# Study Guide: Binding a Zinc Ribbon Domain-Containing Protein

The target is a zinc ribbon domain-containing protein from Streptomyces.

Target sequence: MLTCPACHKALPGLPAHCYACHADLTPLRHLRALADHHFNQAVRAARARHWATASEHLARTLLLNPTDTEAQTLLTKVRHHQHLADRTPRQRRGRERGRGRGLSRRMRSRS

Starting binder, the first template: NSSEELRRRVRNFLRGVKEMAKDPRLARGIILLAFEVAEIFEGSKSEAMREGARMIRRFVEENLGEKLRKVRAEAQ

The predicted pose of the binder on its target:
Amino acid sequence: MLTCPACHKALPGLPAHCYACHADLTPLRHLRALADHHFNQAVRAARARHWATASEHLARTLLLNPTDTEAQTLLTKVRHHQHLADRTPRQRRGRERGRGRGLSRRMRSRS
Amino acid sequence: NSSEELRRRVRNFLRGVKEMAKDPRLARGIILLAFEVAEIFEGSKSEAMREGARMIRRFVEENLGEKLRKVRAEAQ
């Protein structure tokens, strides 16, 4: 959600101060950094195939930033892998032949 | 009514906090996250954001009081 909490003007990004009313937007930048921290932790957990841990971090990412489509997409993939890991012993847990796809490898820069 | 959008966003956030706190494995972490957000809002020059922080703290006390006591006991 990219609107100034003081004056409701649309924000093209998260500058330190609102261009219209000069409100200090540093708290919103801190919230975005916190959301990004959890997103990065989710990526790390998913790379380690710790699907429950990844989904917990993504829930926090989306609680802090509900419209984050990258986080929504990753959560869907993580939940799919959780379901695969819960299947019967006949199937290999979270691992299929030739599969490396379905995991996001991107990390968000801190800003 | 300039603060109504912020109040709506805070209420949505707190609904998610309450939902996640139903799972006892997640409750400590999500309460700590809520207080982290409150601290961020308290640092703002905006009265609307500081009111948002007060809303968060009040909500946790009123709706998650038993879980909050466990979090505080563990922090000792």
């Amino acid at each position: 959600m990219l609107t100034c909490p003081a004056c409701h003007k649309a924000l093209p990004g998260l500058p330190a101060h609102c261009y219209a009313c000069h409100a200090d937007l540093t708290p919103l930048r801190h919230l975005r950094a916190l959301a990004d921290h959890h997103f990065n932790q989710a990526v790390r957990a998913a790379r380690a195939r710790h699907w429950a841990t990844a989904s917990e971090h993504l829930a926090r990412t989306l609680l802090l930033n509900p419209t984050d489509t990258e986080a929504q997409t990753l959560l869907t993939k993580v939940r799919h892998h959780q379901h695969l890991a819960d299947r019967t012993p006949r199937q290999r847990r979270g691992r299929e032949r030739g599969r490396g796809r379905g995991l996001s490898r991107r990390m968000r820069s801190r800003s | 009514n300039s603060s109504e959008e912020l109040r709506r966003r805070v209420r949505n956030f707190l609904r998610g906090v309450k939902e996640m706190a139903k799972d006892p494995r997640l409750a400590r972490g999500i309460i700590l996250l809520a207080f982290e957000v409150a601290e961020i809002f308290e640092g703002s020059k905006s009265e609307a954001m500081r009111e948002g922080a007060r809303m968060i703290r009040r909500f946790v006390e009123e709706n998650l009081g038993e879980k909050l006591r466990k979090v505080r006991a563990e922090a000792q």

Every structure and every binding outcome below is computed; nothing here has been measured in a laboratory.

## Step 1: S2→Q with G16→D

Problem: Both positions lie on the binder's helix 1. In the template, the backbone of S2 hydrogen-bonds to the target's H8, and G16 sits just within reach of the target's L63. Does the double mutation S2→Q, G16→D reduce the binder's predicted affinity for the target?

Solution: Yes, the model expects plainly weaker binding, so the template stays. Q2 has no lasting contact with the target, and D16 still only grazes L63. A likely reason is that a negative charge gains nothing beside an oily leucine, though the lost H8 bond may matter as well.

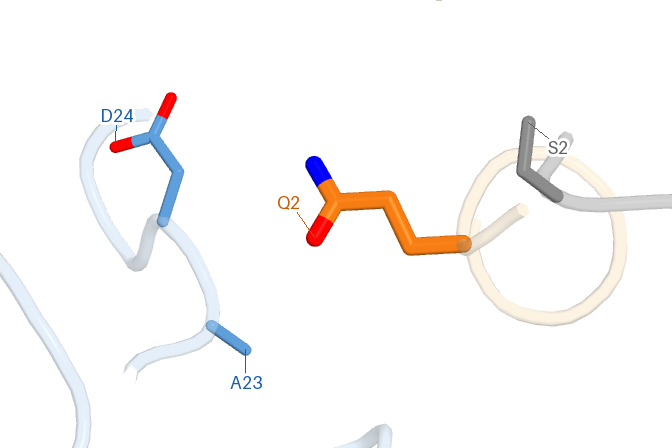
Close-up of S2→Q near the target's A23 and D24, with the old side chain in gray, the new one in orange and the target's residues in blue; the old binder is laid onto the new pose. Dashes in these pictures mark polar contacts in a single prediction; the text counts only contacts that most of the models share.

## Step 2: R9→K with M49→Y

Problem: R9, on helix 1, grazes the target's T3. M49, on helix 3, lies against the target's P27 and L28. Consider R9→K together with M49→Y. Does the pair raise, lower, or preserve predicted binding to the target?

Solution: It raises it, by a large margin, and both mutations enter the template. Y49 rests on P27, while K9 has no steady contact. An aromatic ring often sits well against proline, which may favor Y49, but the two changes are not separated here.

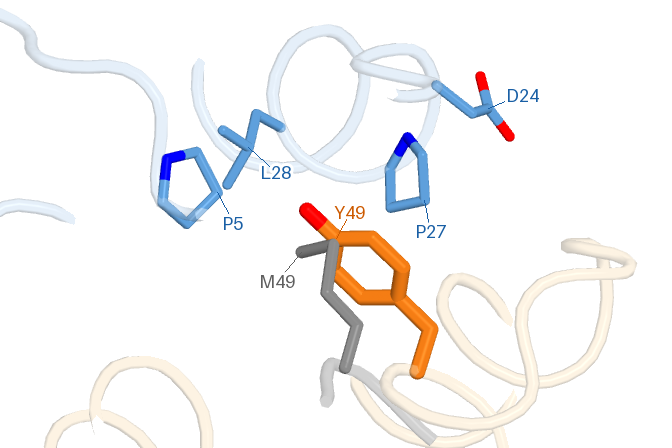
Close-up of M49→Y with the target's P5, D24, P27 and L28.

## Step 3: M20→N with F41→L and Y49→I

Problem: M20 (helix 1) packs against the target's A59 and L63, F41 (helix 2) against P27 and L31, and the new Y49 against P27. True or false: relative to the template, M20→N, F41→L and Y49→I together would favor predicted binding to the target.

Solution: False; the trio is predicted to disfavor binding strongly, and the template is kept. N20 and L41 only graze their old partners, and I49 leaves P27 for a faint touch on the target's P5. Probably the smaller or more polar side chains cover less of this oily surface.

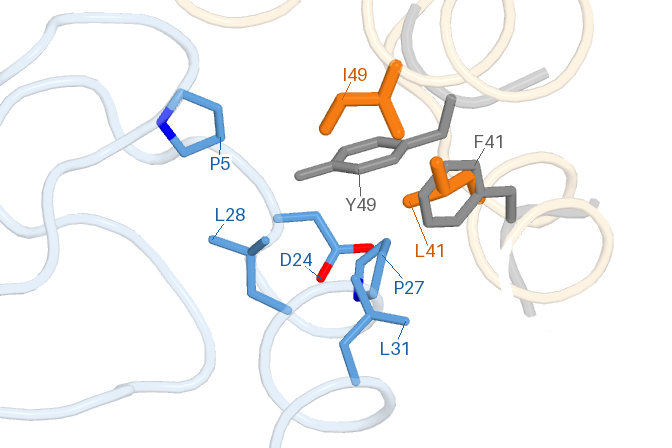
Close-up of Y49→I and F41→L with the target's P5, D24, P27, L28 and L31.

## Step 4: K9→R with G65→P

Problem: In the template, neither K9 on helix 1 nor G65 on helix 4 holds a steady contact with the target. Evaluate the effect of K9→R plus G65→P on the binder's predicted affinity for the target.

Solution: Predicted affinity increases plainly, and both mutations join the template, returning position 9 to its original arginine. R9 now packs on the target's M1 and P5 and hydrogen-bonds to T3, including its backbone. Arginine's several hydrogen-bonding groups may explain the gain; P65 touches nothing, so its share is unknown.

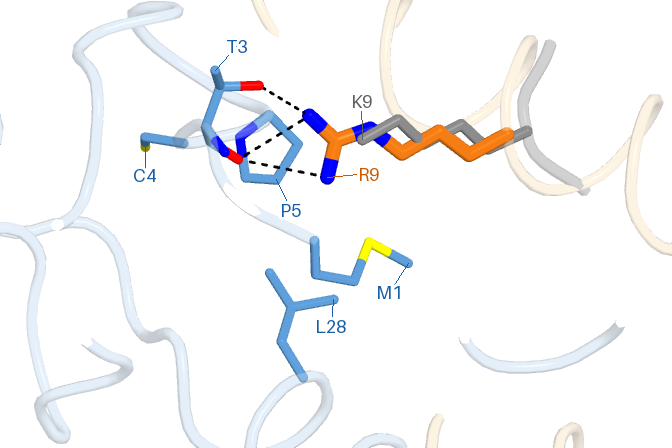
Close-up of K9→R with the target's M1, T3, C4, P5 and L28.

## Step 5: S2→A with V17→R

Problem: On helix 1, S2 now packs on the target's A6, and V17 skims L63. Categorise S2→A with V17→R: is the pair predicted to be affinity-enhancing, affinity-reducing, or affinity-neutral?

Solution: Affinity-reducing, and heavily so in the prediction; the template stands. A2 keeps the A6 contact and R17 packs on L63, yet R9 loses its hydrogen bonds to T3 and I40 loses the target's L31. A bulky, charged arginine is probably a poor match for L63, although the pair was not split.

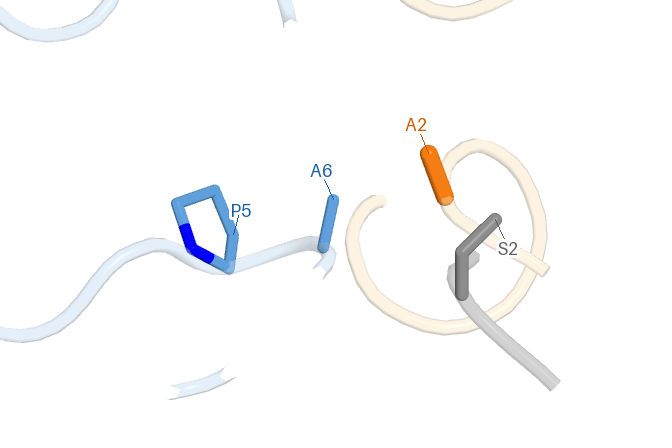
Close-up of S2→A with the target's P5 and A6.

## Step 6: L6→D with V17→P and I40→E

Problem: L6 and V17, on helix 1, make slight contacts with the target's P5 and L63. I40, on helix 2, packs on P27, H30 and L31. Does the combination L6→D, V17→P, I40→E reduce the binder's predicted affinity for the target?

Solution: Yes, it reduces it greatly in the model, and the template is unchanged. The prediction yields no pose firm enough for its contacts to be read. Two acids replacing oily residues and a proline, which tends to disrupt helices, are all plausible causes.

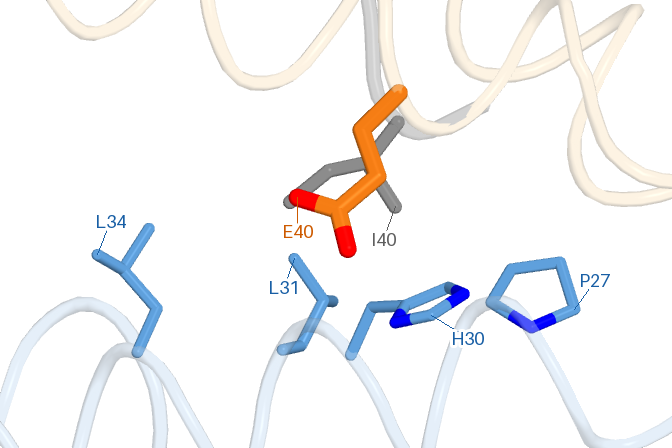
Close-up of I40→E with the target's P27, H30, L31 and L34, the variant being laid onto the earlier design's pose.

## Step 7: R9→Y with Y49→R

Problem: R9 packs on the target's M1 and P5 and hydrogen-bonds to T3; Y49, on helix 3, packs on P27 and L28. Consider R9→Y with Y49→R. Does the pair raise, lower, or preserve predicted binding to the target?

Solution: It lowers it sharply, and the template carries on. Y9 bonds to the backbone of the target's L64 instead of T3. R49 bonds to the backbone of D24 and keeps P27, but not L28. New hydrogen bonds apparently do not repay the lost packing, which includes E5 on P5 and F41 on P27.

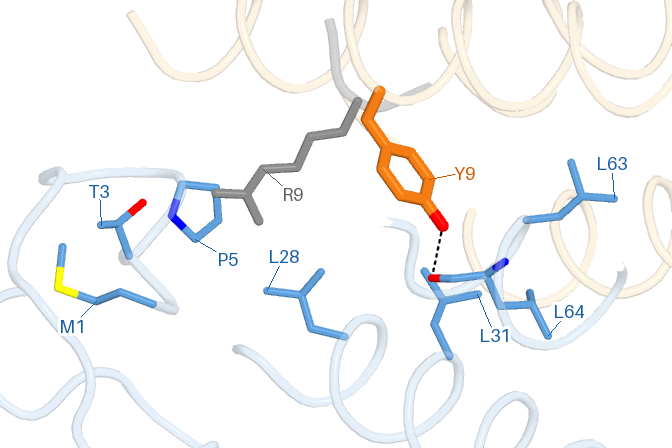
Close-up of R9→Y with the target's M1, T3, P5, L28, L31, L63 and L64.

## Step 8: S2→Y with F13→H and S44→Q

Problem: S2 packs on the target's A6 and F13, also on helix 1, packs on L63. S44, in a loop, brushes D24 and P27. True or false: relative to the template, S2→Y, F13→H and S44→Q together would favor predicted binding to the target.

Solution: False; binding is predicted to be much weaker, and the template remains. Y2 loses A6, while Q44 packs on P27. H13 stays on L63 and bonds to its backbone. Histidine is more polar than phenylalanine, so it may suit this oily spot less, but three changes are tangled together.

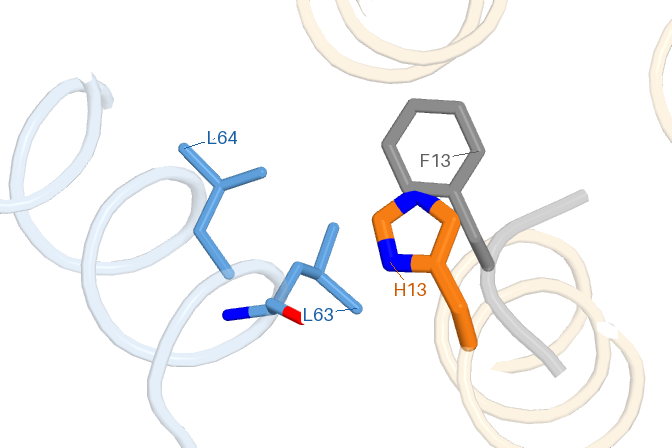
Close-up of F13→H with the target's L63 and L64.

## Step 9: E5→F with Y49→M

Problem: E5, on helix 1, packs on the target's P5 and H8; Y49 packs on P27 and L28. Evaluate the effect of E5→F with Y49→M on the binder's predicted affinity for the target.

Solution: Predicted affinity decreases by a large amount, so the template holds. F5 keeps both of E5's contacts, but M49 keeps only P27. R9 drops T3 and P5 and bonds to the backbone of L64. The loss of R9's contacts is a likely factor; which mutation causes it is unclear.

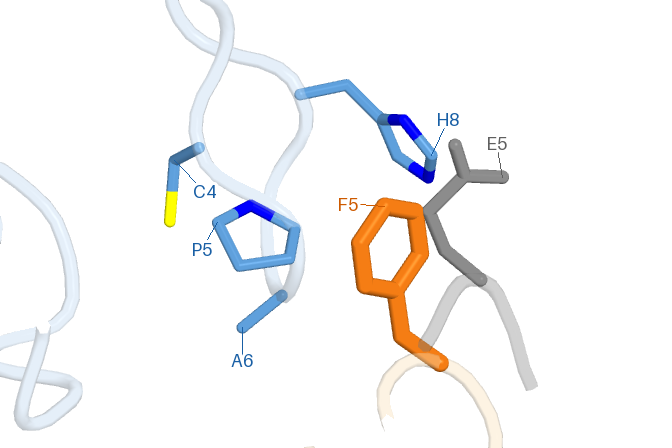
Close-up of E5→F with the target's C4, P5, A6 and H8.

## Step 10: G16→K with K45→D and Y49→E

Problem: G16 (helix 1) skims the target's L63, K45 (loop) has no steady contact, and Y49 (helix 3) packs on P27 and L28. Categorise the trio G16→K, K45→D, Y49→E as predicted to be affinity-enhancing, affinity-reducing, or affinity-neutral.

Solution: Affinity-reducing, with a large predicted drop; the template is retained. No trustworthy pose emerges, so there are no new contacts to compare. Replacing an aromatic ring with a charged acid beside proline and leucine is a reasonable suspect.

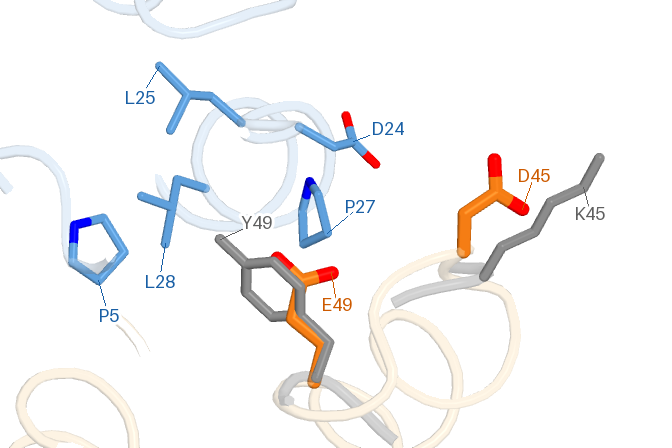
Close-up of Y49→E and K45→D with the target's P5, D24, L25, P27 and L28, the variant being laid onto the earlier design's pose.

## Step 11: R9→M with G29→Y and E36→M

Problem: R9 packs on the target's M1 and P5 and bonds to T3. On helix 2, G29 sits at the edge of R60 and E36 packs on L34. Does the set R9→M, G29→Y, E36→M reduce the binder's predicted affinity for the target?

Solution: Yes, the model predicts a severe loss, and the template survives. The pose is too uncertain to interpret. Methionine cannot replace arginine's charge or its hydrogen bonds to T3, which may be part of the cost.

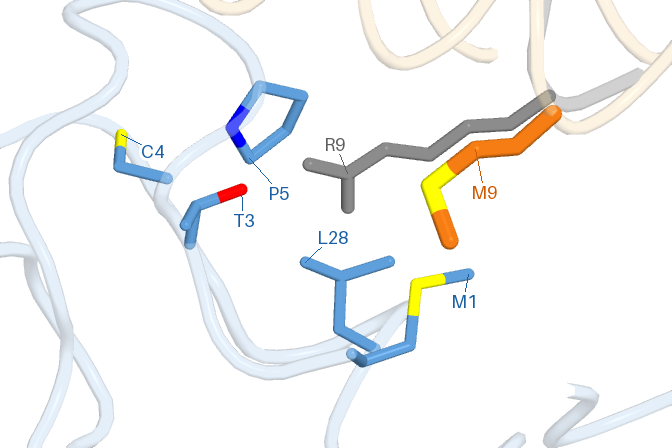
Close-up of R9→M with the target's M1, T3, C4, P5 and L28, the variant being laid onto the earlier design's pose.

## Step 12: L26→Y with Y49→R

Problem: L26, on helix 2, packs on the target's E56, and Y49 packs on P27 and L28. Consider L26→Y with Y49→R. Does the pair raise, lower, or preserve predicted binding to the target?

Solution: It lowers it by a wide margin, leaving the template as it was. The model settles on no dependable pose. Tyrosine's extra bulk at 26 and arginine's charge at 49 could each be responsible.

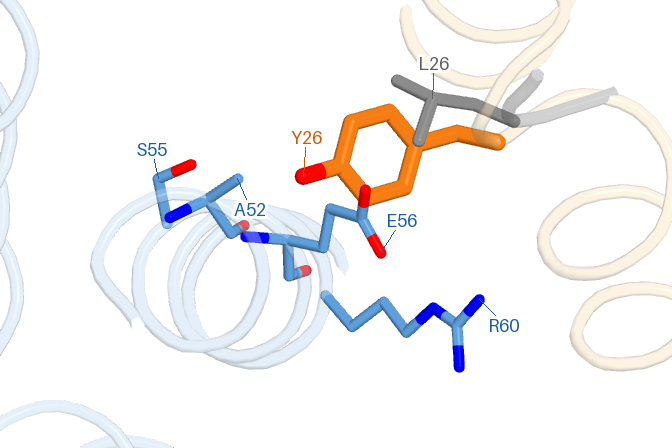
Close-up of L26→Y with the target's A52, S55, E56 and R60, the variant being laid onto the earlier design's pose.

## Step 13: L33→Y with E36→M

Problem: Both residues are on helix 2. L33 packs on the target's L34, R60 and L64, and E36 packs on L34. True or false: relative to the template, L33→Y with E36→M would favor predicted binding to the target.

Solution: False; it is predicted to disfavor binding strongly, and the template stays. The whole pose moves: Y33 lands on the target's L28, M36 touches nothing steadily, and E5 and R9 both lose P5. Tyrosine's size may be what the original arrangement cannot absorb.

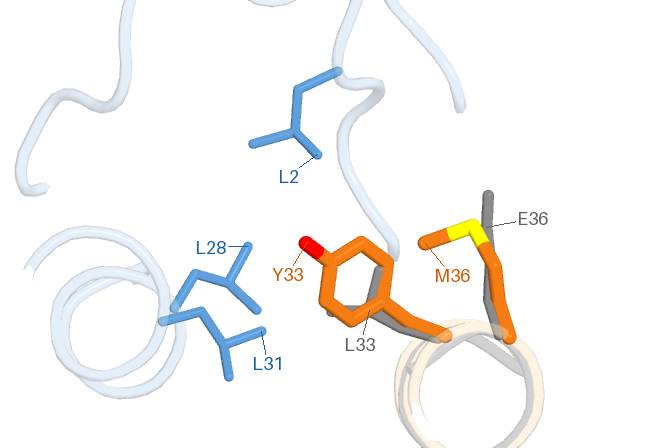
Close-up of L33→Y and E36→M with the target's L2, L28 and L31, the old binder being laid onto the new pose.

## Step 14: F13→L with I40→E

Problem: F13 packs on the target's L63, and I40 packs on P27, H30 and L31. Evaluate the effect of F13→L with I40→E on the binder's predicted affinity for the target.

Solution: Predicted affinity decreases greatly; the template is untouched. L13 keeps L63. E40 gains a hydrogen bond to H30 but gives up P27 and L31, and R9 loses P5 and one of its bonds to T3. A charged acid is probably unwelcome where the surface is largely oily.

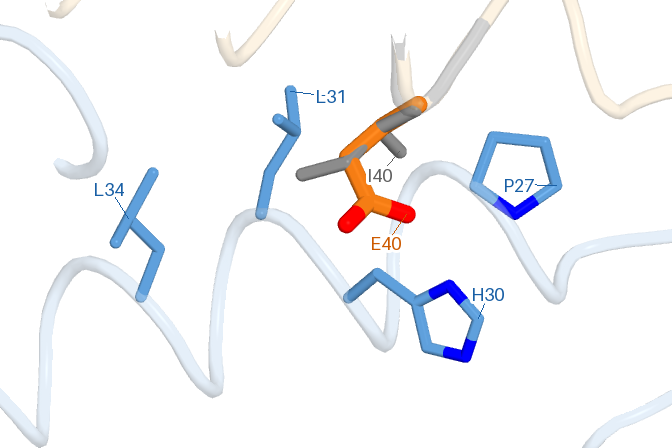
Close-up of I40→E with the target's P27, H30, L31 and L34.

## Step 15: E36→R with I40→T

Problem: On helix 2, E36 packs on the target's L34, and I40 packs on P27, H30 and L31. Categorise E36→R with I40→T: predicted to be affinity-enhancing, affinity-reducing, or affinity-neutral?

Solution: Affinity-neutral, as far as the prediction can tell, so the template is not replaced. R36 merely grazes L34, but T40 keeps all three of I40's partners. Threonine is uncharged and close to isoleucine in shape, which may be why it is tolerated.

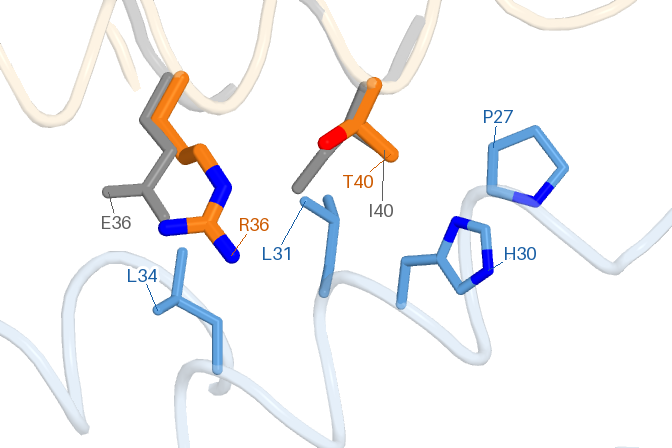
Close-up of I40→T and E36→R with the target's P27, H30, L31 and L34.

## Step 16: R9→E with F13→N and I40→V

Problem: R9 packs on the target's M1 and P5 and bonds to T3, F13 packs on L63, and I40 packs on P27, H30 and L31. Does the trio R9→E, F13→N, I40→V reduce the binder's predicted affinity for the target?

Solution: Yes, a large reduction is predicted, and the template persists. No reliable pose is available. Reversing the charge at 9 and placing a small polar residue at 13 look more suspicious than the mild I40→V, but that is only an inference.

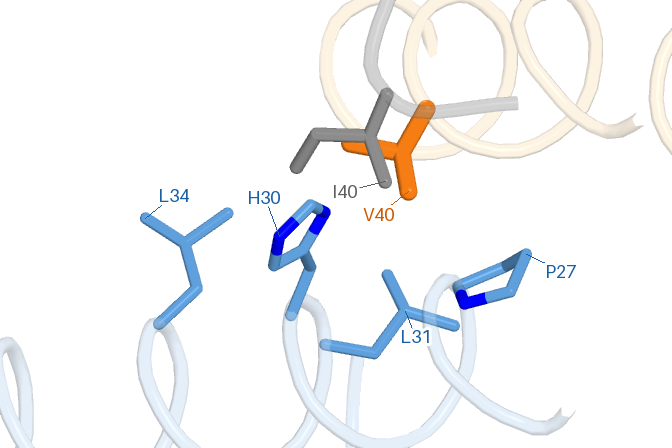
Close-up of I40→V with the target's P27, H30, L31 and L34.

## Step 17: S2→Q with L33→K and A53→G

Problem: S2 packs on the target's A6, L33 packs on L34, R60 and L64, and A53, on helix 3, has no steady contact. Consider S2→Q, L33→K and A53→G together. Do they raise, lower, or preserve predicted binding to the target?

Solution: They raise it plainly, and all three enter the template. Q2 keeps A6 and G53 still touches nothing. K33 hydrogen-bonds to the target's H38 and packs on H38, R60, L63 and L64. Lysine's long chain and polar tip may suit this mixed surface, though the trio is not dissected.

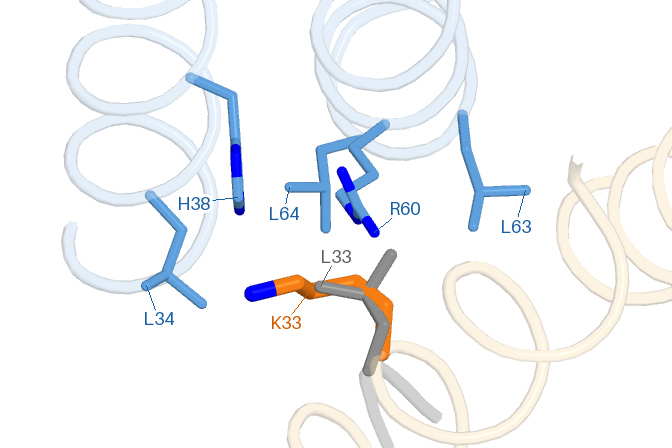
Close-up of L33→K with the target's L34, H38, R60, L63 and L64.

## Step 18: E5→S with R9→K

Problem: On helix 1, E5 packs on the target's P5 and H8, while R9 packs on P5 and hydrogen-bonds to T3. True or false: relative to the template, E5→S with R9→K would favor predicted binding to the target.

Solution: False; the pair is predicted to disfavor binding strongly, and the template stands. S5 only skims T3 and H8, and K9 only skims M1 and T3. Serine is short, and lysine keeps the positive charge without recovering arginine's contacts.

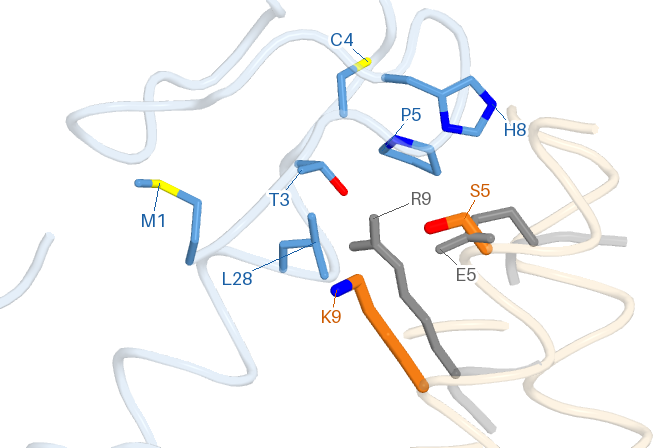
Close-up of R9→K and E5→S with the target's M1, T3, C4, P5 and H8, and L28.

## The final template

The best design overall is the template from step 17. It differs from the starting binder by S2→Q, L33→K, M49→Y, A53→G and G65→P, and its predicted binding is far stronger.

Final binder: NQSEELRRRVRNFLRGVKEMAKDPRLARGIILKAFEVAEIFEGSKSEAYREGGRMIRRFVEENLPEKLRKVRAEAQ

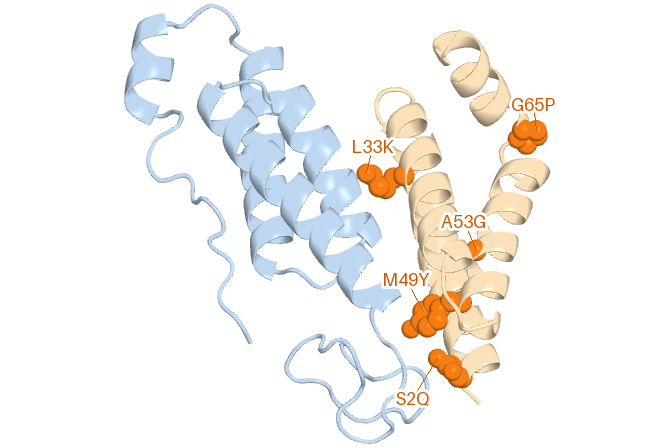
The whole final complex, with the target in pale blue, the binder in pale orange, and the side chains that differ from the start as orange spheres.

## What this target wants from a binder

The predictions favor an oily core with selected polar contacts around it. On helix 1, F13, V17 and M20 cover the target's L63, with M20 also reaching A59 and L62. On helix 2, I30, V37, I40 and F41 continue that surface across A59, L63, P27 and L31. Position 40 seems to accept threonine, but both sets containing glutamate there fare badly.

Position 49 favors a tyrosine against P27 and L28. Isoleucine, methionine, arginine and glutamate there all appear in losing sets, always with other changes.

Position 9 favors arginine, for its bonds to T3 and packing on P5. Lysine once arrives in a winning pair, but beside M49→Y, and it later appears in a losing one. E5 is best left alone on present evidence, and K33 suits the mixed patch around H38.

Avoid charge against the leucines and proline, proline within helix 1, and extra bulk at 26 or 33. These remain cautions, since every step combines mutations. The contacts do not explain what, if anything, G53 and P65 contribute.